# Mutating a minibinder against the DnaJ J domain

The target is the J domain of the chaperone protein DnaJ from Mesomycoplasma hyopneumoniae.

Target sequence: DFYKILGVEKSASLTEIKKAYRNLVNIYHPDKNTKKSAEEQKQAEAKFKEIQEAYEILSDETKRKQYDKFG

Starting binder sequence: MSELERRVRRELVSILRDFLRDNPSISSRDRRSAEELIEVAKSGSPIEQLEKMNEIEDRTERAGPGEPDNRKLIEAIEELFDLLTKLI

Backbone model:
């Protein structure tokens, strides 16, 4: 569930989606995790990829409508 | 730095300079905030730029409706974020 991955409601505005993504990037971007253990870096990288995928779909109105219908 | 990063940085600076030129009546706080964004766009990593954008946006939103028109700065920050995502 992409909405859950970003921590926003299904009714979220694009502005809310952008802000949620910005906050999560600030936590999980590789540059923010360089001093953590290798395991923690791998987990953060996996989270970051999930966040990027969710954002790519939910930030595009056409892709978002398609996701809501089929997803 | 990559050519994409150099070009994005240049465009970020250009947008902020245009914002300052086009909005001479904004508060001194918002002017200073835009200047902070220019400096970090010139010299900070993409993540440092993101951190500054979040800080300024949060600070600006907390000022509330009694402050000078903060909407213009928030809209500029949203435009900057769209560009910055190309580097993230």
């Amino acid at each position: 569930d992409f909405y859950k991955i970003l921590g926003v409601e299904k009714s979220a505005s694009l502005t809310e989606i952008k802000k949620a993504y910005r906050n999560l990037v600030n936590i999980y971007h590789p540059d923010k995790n360089t001093k953590k253990s290798a395991e923690e870096q791998k987990q953060a990288e996996a989270k970051f990829k999930e966040i990027q995928e969710a954002y790519e779909i939910l930030s595009d109105e056409t892709k978002r409508k398609q996701y809501d219908k089929f997803g | 730095m990559s050519e994409l990063e150099r070009r994005v940085r240049r465009e970020l600076v250009s947008i902020l300079r245009d914002f300052l030129r086009d909005n001479p009546s904004i508060s001194s706080r918002d002017r200073r905030s835009a200047e902070e964004l220019i400096e970090v766009a010139k010299s900070g990593s993409p993540i440092e730029q993101l951190e500054k954008m979040n800080e300024i946006e949060d600070r600006t939103e907390r000022a509330g409706p009694g402050e000078p028109d903060n909407r213009k700065l928030i809209e500029a920050i949203e435009e900057l974020f769209d560009l910055l995502t190309k580097l993230i």

Every structure and outcome here is predicted by a model, and none has been measured.

1. What happens when Asp58Glu and Glu61Leu alter two residues of the binder's third helix, both salt-bridged to target Lys19? Predicted affinity stays about level with the starting design, which remains the reference. The model cannot place this candidate reliably, so the fate of the bridges is unknown.

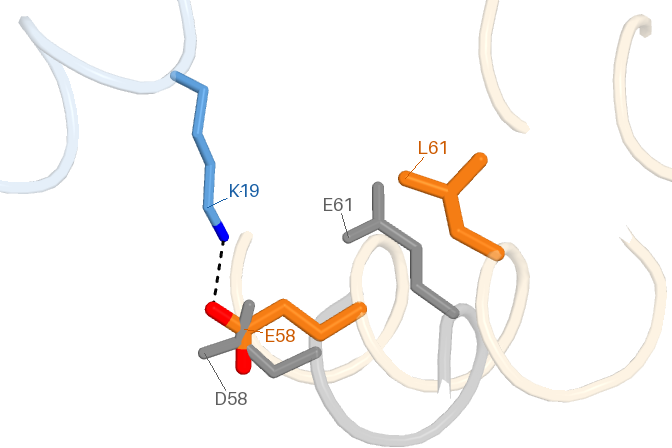
Asp58Glu and Glu61Leu beside target Lys19, with old side chains gray, new ones orange and target residues blue. These views use one predicted model apiece and draw its polar contacts as dashes; the text follows the consensus of the predictions, so the two can differ.

2. Binder Glu57 pairs with target Arg22, and Asp82, on the binder's fourth helix, with target Lys18. How do Glu57Lys and Asp82Gly fare? They are predicted to impair binding. No dependable structure emerges, but removing two acids and adding a positive charge plausibly suits this basic surface poorly.

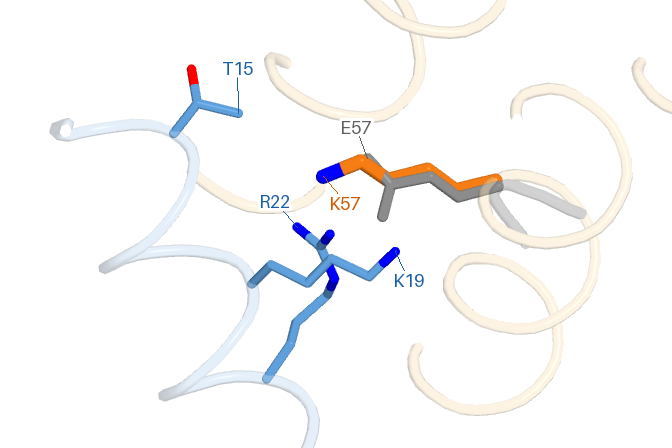
Glu57Lys, laid onto the reference pose, with target Thr15, Lys19 and Arg22.

3. What about Glu51Ile, replacing a salt bridge partner of target Lys32, with Ile88Val, shortening the binder's last residue where it rests on target Val25 and Phe48? This candidate is a poorer predicted binder. Its placement is uncertain, and either a lost charge pair or reduced hydrophobic contact could be responsible.

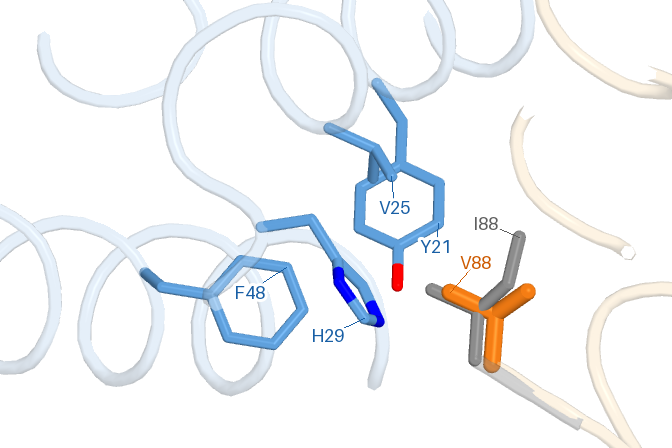
Ile88Val with target Tyr21, Val25, His29 and Phe48.

4. Binder Phe81 nestles among target Lys18, Tyr21, Arg22 and Tyr55. What follows from Phe81Tyr together with Glu57Asp, which shortens the acid paired with target Arg22? Predicted affinity decreases. With no trustworthy pose, one can only suppose that the added hydroxyl is awkward to bury or that the shorter acid reaches less well.

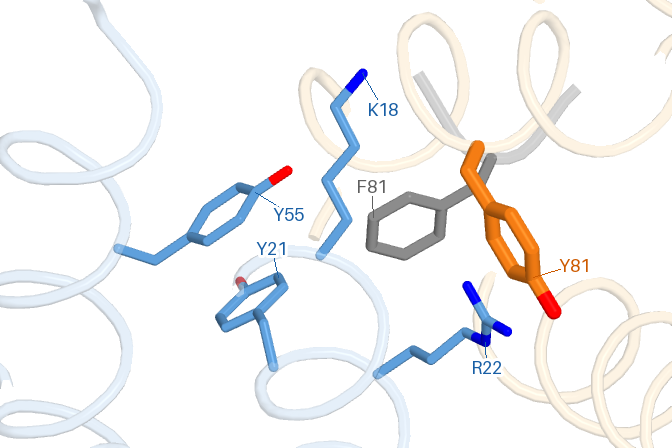
Phe81Tyr among target Lys18, Tyr21, Arg22 and Tyr55.

5. What does Glu51Lys do alone, reversing the charge that pairs with target Lys32? The candidate is less likely to bind, by the model. Its contacts are unresolved, though in this version of the binder the cost may come from trading a salt bridge for two neighboring positive charges.

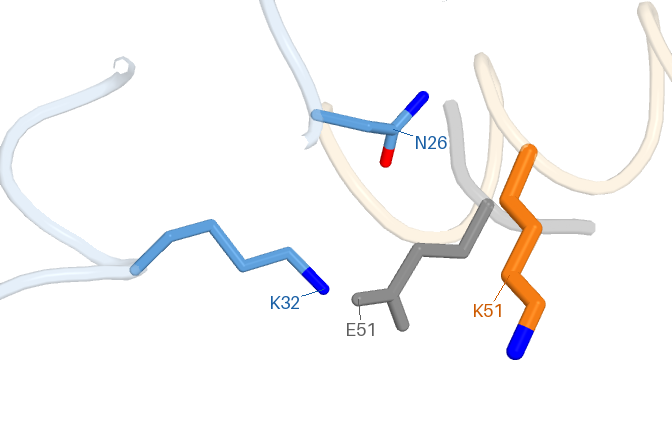
Glu51Lys with target Asn26 and Lys32.

6. Leu50, on the binder's third helix, lies against target Arg22 and Val25, while binder Glu61 bridges to target Lys19. How does the model respond to Leu50Thr and Glu61Asp? It predicts little change, and the reference stays. Thr50 touches Arg22 but not Val25, and Asp61 keeps the bridge, suggesting that leucine's full reach is dispensable.

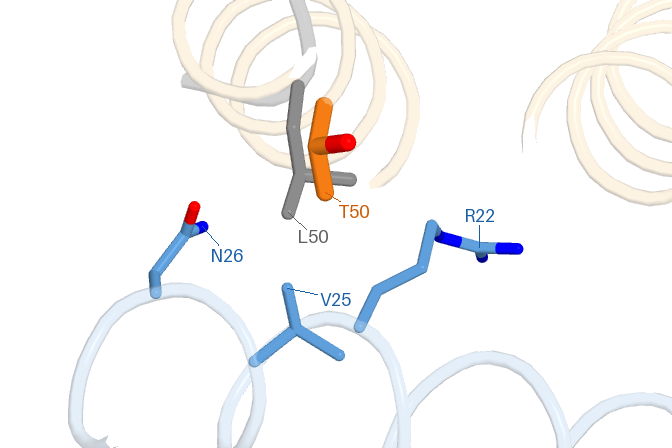
Leu50Thr with target Arg22, Val25 and Asn26.

7. What if Leu50Met puts a more flexible chain beside target Arg22 and Val25, while Phe81Tyr alters the ring held by target Lys18, Tyr21, Arg22 and Tyr55? The result is a predicted loss. No clear binding arrangement is found, and although tyrosine is shared with candidate 4, methionine could also contribute.

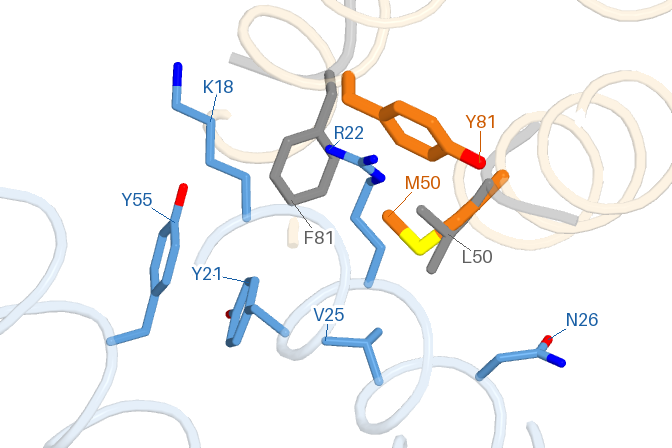
Phe81Tyr and Leu50Met with target Lys18, Tyr21, Arg22, Val25, Asn26 and Tyr55.

8. Binder Asn54 lies against target Arg22 and hydrogen-bonds to it, whereas binder Glu78 only grazes target Thr15. What comes of Asn54Lys with Glu78Ile? The pair is predicted to impair binding. The geometry is unsettled, but lysine might repel Arg22, and isoleucine removes an acid near a basic surface.

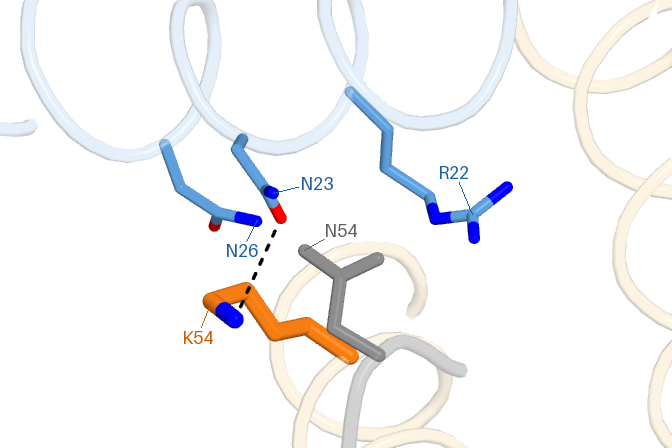
Asn54Lys with target Arg22, Asn23 and Asn26.

9. Ile47, early in the binder's third helix, leans on target His29 and Lys32. Does Ile47Leu make a difference? Predicted affinity is essentially unchanged, and the mutation is not kept. Leu47 retains both contacts and adds target Asp31, while binder Asn54 stops packing against target Arg22, so the changes may offset each other.

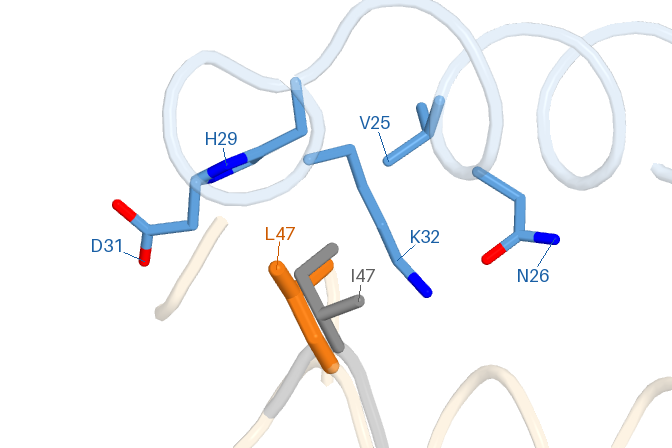
Ile47Leu with target Val25, Asn26, His29, Asp31 and Lys32.

10. How does Glu51Lys, at the salt bridge to target Lys32, combine with Asp82Glu, which lengthens the acid paired with target Lys18? The model rates this candidate less likely to bind. It yields no reliable contacts, and since Glu51Lys alone is already a predicted loss on this reference, little can be concluded about Asp82Glu.

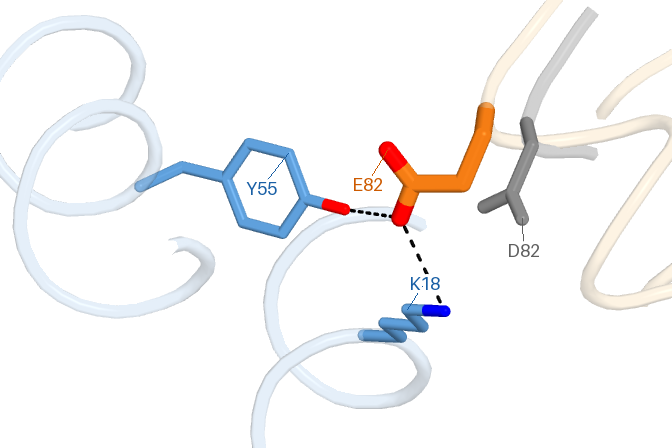
Asp82Glu with target Lys18 and Tyr55.

11. What happens when Glu57Gln swaps the acid bridging to target Arg22 for a neutral amide? Predicted binding holds steady, leaving the reference in place. Gln57 hydrogen-bonds to Arg22 and touches target Lys19, while binder Ile88 loses contact with target Val25. A hydrogen bond apparently suffices at position 57.

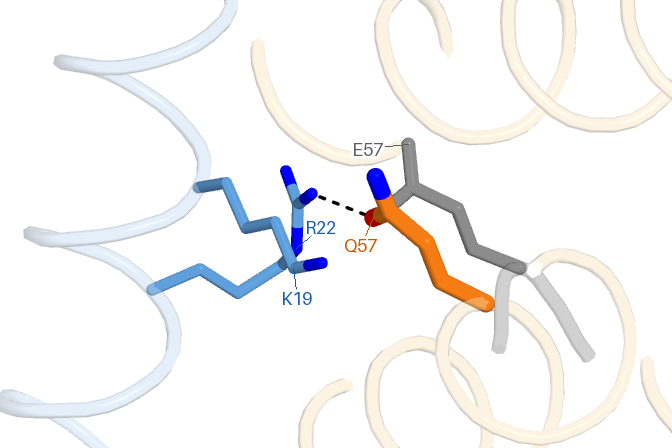
Glu57Gln with target Lys19 and Arg22.

12. Glu61Phe replaces a salt bridge partner of target Lys19, and Phe81Tyr changes the ring among target Lys18, Tyr21, Arg22 and Tyr55. What is their joint effect? Predicted affinity decreases. The complex is too uncertain to interpret, but every candidate with Tyr81 has now lost ground, always alongside another mutation.

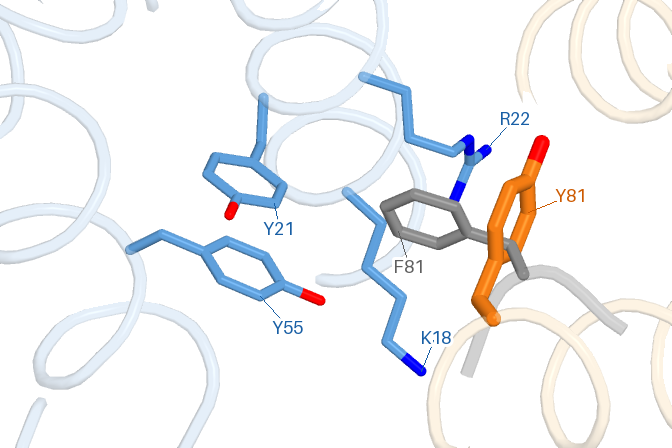
Phe81Tyr surrounded by target Lys18, Tyr21, Arg22 and Tyr55.

13. And if Phe81Arg takes that same site, while Asp58Glu lengthens an acid paired with target Lys19? This is a poorer predicted binder. The model settles on no firm pose. A likely reason is that arginine gives up aromatic packing and brings a positive charge between target Lys18 and Arg22.

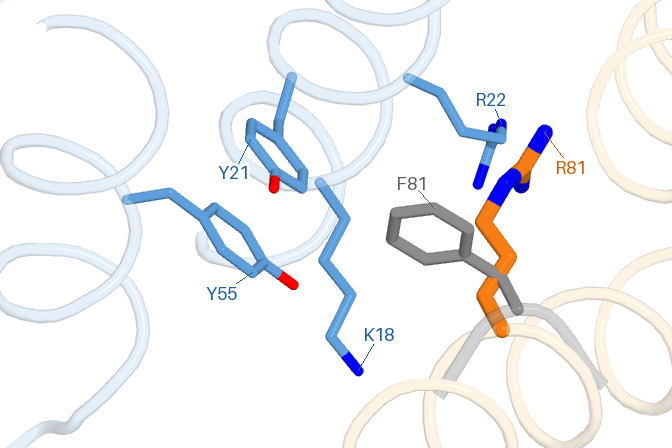
Phe81Arg, laid onto the reference pose, with target Lys18, Tyr21, Arg22 and Tyr55.

14. What results from Ile47Phe, enlarging the residue against target His29 and Lys32, with Glu57Gln at the bridge to target Arg22? Predicted affinity increases, and this candidate becomes the reference. Phe47 keeps its neighbors and adds target Asn26 and Asp31, while Gln57 hydrogen-bonds to Arg22 and touches target Lys19. Binder Glu78 now meets target Lys18, though binder Glu51 and Asp82 lose their salt bridges and Ile88 leaves target Val25. Since Glu57Gln alone is neutral, the ring probably drives the gain, perhaps with the glutamine's help.

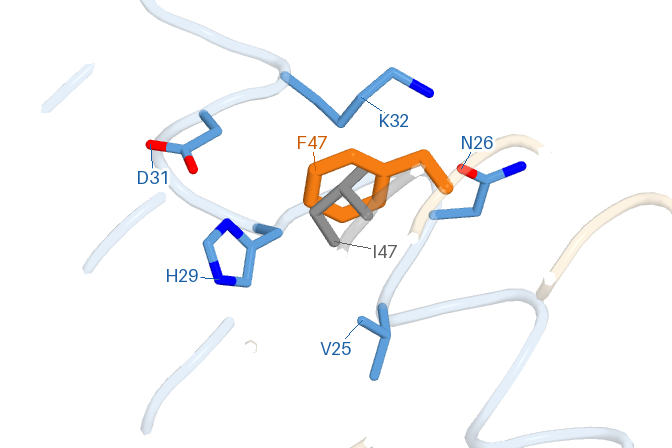
Ile47Phe with target Val25, Asn26, His29, Asp31 and Lys32.

15. In this reference, binder Leu50 contacts target Arg22 and Val25, and binder Glu78 hydrogen-bonds to target Thr15 and rests on Lys18. What does shortening both, through Leu50Ala and Glu78Asp, do? It is predicted to improve binding, and both mutations carry forward. Ala50 touches only Arg22, while Asp78 keeps the old contacts and adds packing on Thr15 and a backbone hydrogen bond with Lys18. Binder Phe47, Asn54 and Phe81 gain packing against target Val25, Lys19 and Lys18, respectively. Smaller side chains may let the helices settle closer, though neither mutation can be credited alone.

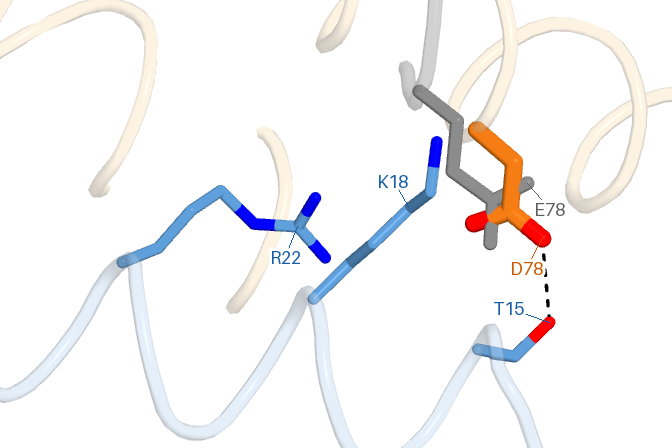
Glu78Asp with target Thr15, Lys18 and Arg22.

16. Binder Phe47 now touches target Val25, His29, Asp31 and Lys32, and makes a backbone hydrogen bond with Asn26. How does Phe47Leu compare? It gives a better predicted binder and the next reference. Leu47 contacts just His29 and Lys32, so the contacts do not explain the gain. Leucine is no advance on isoleucine in candidate 9, which suggests that its value depends on the surrounding mutations.

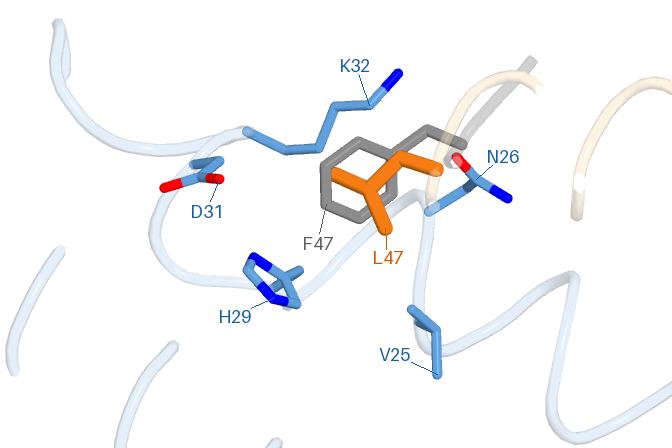
Phe47Leu with target Val25, Asn26, His29, Asp31 and Lys32.

17. Binder Glu51 rests on target Asn26 and once again bridges to Lys32, while Leu83, in the binder's fourth helix, has no lasting target contact. What do Glu51Lys and Leu83Pro produce? They bring a predicted gain, and both enter the reference. Lys51 only brushes Asn26, Pro83 makes no steady contact, and binder Leu47 gains a backbone hydrogen bond with Asn26. That hardly explains the contrast with candidate 5. Proline tends to disrupt helices and might shift the binder's tail, or earlier mutations might have made the bridge expendable.

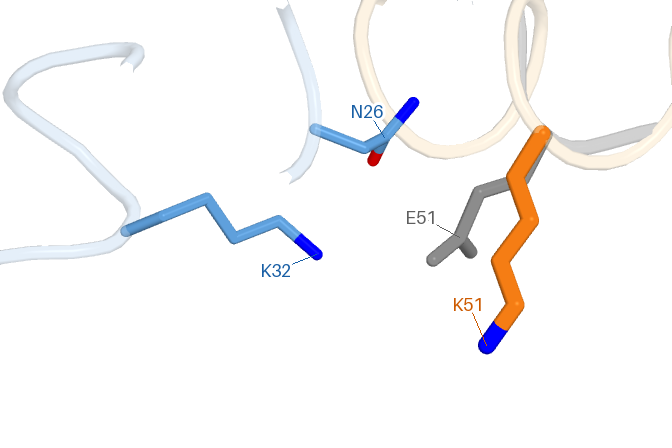
Glu51Lys beside target Asn26 and Lys32.

18. What about Ala50Val, enlarging the residue against target Arg22, with Arg59Ile, at a third-helix position lacking steady target contact? Predicted affinity decreases sharply, and the reference stands. Val50 still touches Arg22, and Ile59 gains no stable partner. Binder Asp78 gains a salt bridge to Arg22, while Leu47 loses its backbone hydrogen bond with target Asn26. These shifts seem small for so large a loss. Valine might crowd a fit that has tightened since larger residues occupied position 50, or Ile59 might unsettle the binder itself.

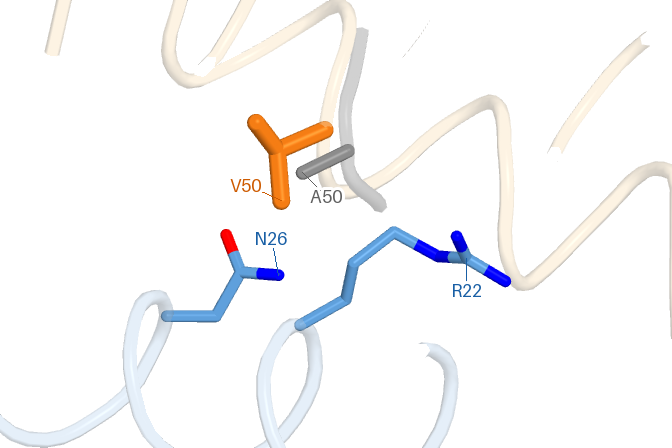
Ala50Val with target Arg22 and Asn26.

The best design overall is candidate 17, a far better predicted binder than the start, with a confidently modelled interface. It carries Ile47Leu, Leu50Ala, Glu51Lys, Glu57Gln, Glu78Asp and Leu83Pro.

Final binder sequence: MSELERRVRRELVSILRDFLRDNPSISSRDRRSAEELIEVAKSGSPLEQAKKMNEIQDRTERAGPGEPDNRKLIEAIDELFDPLTKLI

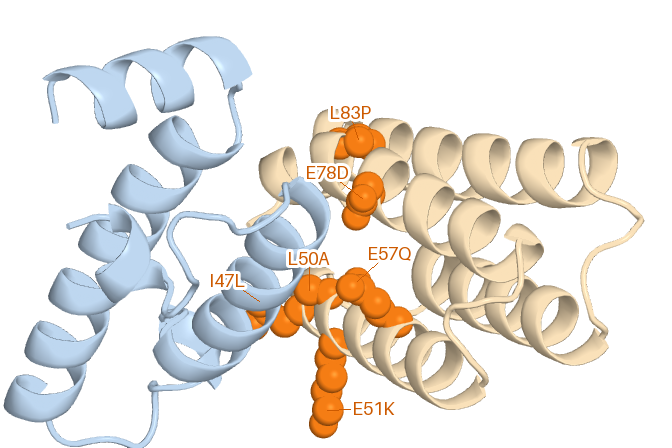
The final complex, with the target pale blue, the binder pale orange and side chains that differ from the start as orange spheres.

The predictions favor a binder that meets the target's basic helix with acids and amides. Binder Asp58 and Glu61 pair with target Lys19, Asp82 pairs with target Lys18, and Asp78 hydrogen-bonds to target Thr15. Binder Asn54 and Gln57 hydrogen-bond to target Arg22, with Asn54 also reaching target Lys19 and Asn23.

For hydrophobic contact, they favor phenylalanine at binder position 81, among target Lys18, Tyr21, Arg22 and Tyr55, and isoleucine at 88, against target Val25 and Phe48. In the final setting, leucine suits position 47, beside target His29 and Lys32, and a small alanine at 50 joins binder Met53 against target Arg22.

Candidates with lysine at binder position 54 or 57, tyrosine or arginine at 81, glycine at 82, or valine at 50 or 88 are all predicted losses, so these residues are best avoided, although each is tested only with a second mutation. Lysine at 51 is disfavored alone in the starting design yet favored later together with Pro83, so it needs judging in the sequence that will carry it.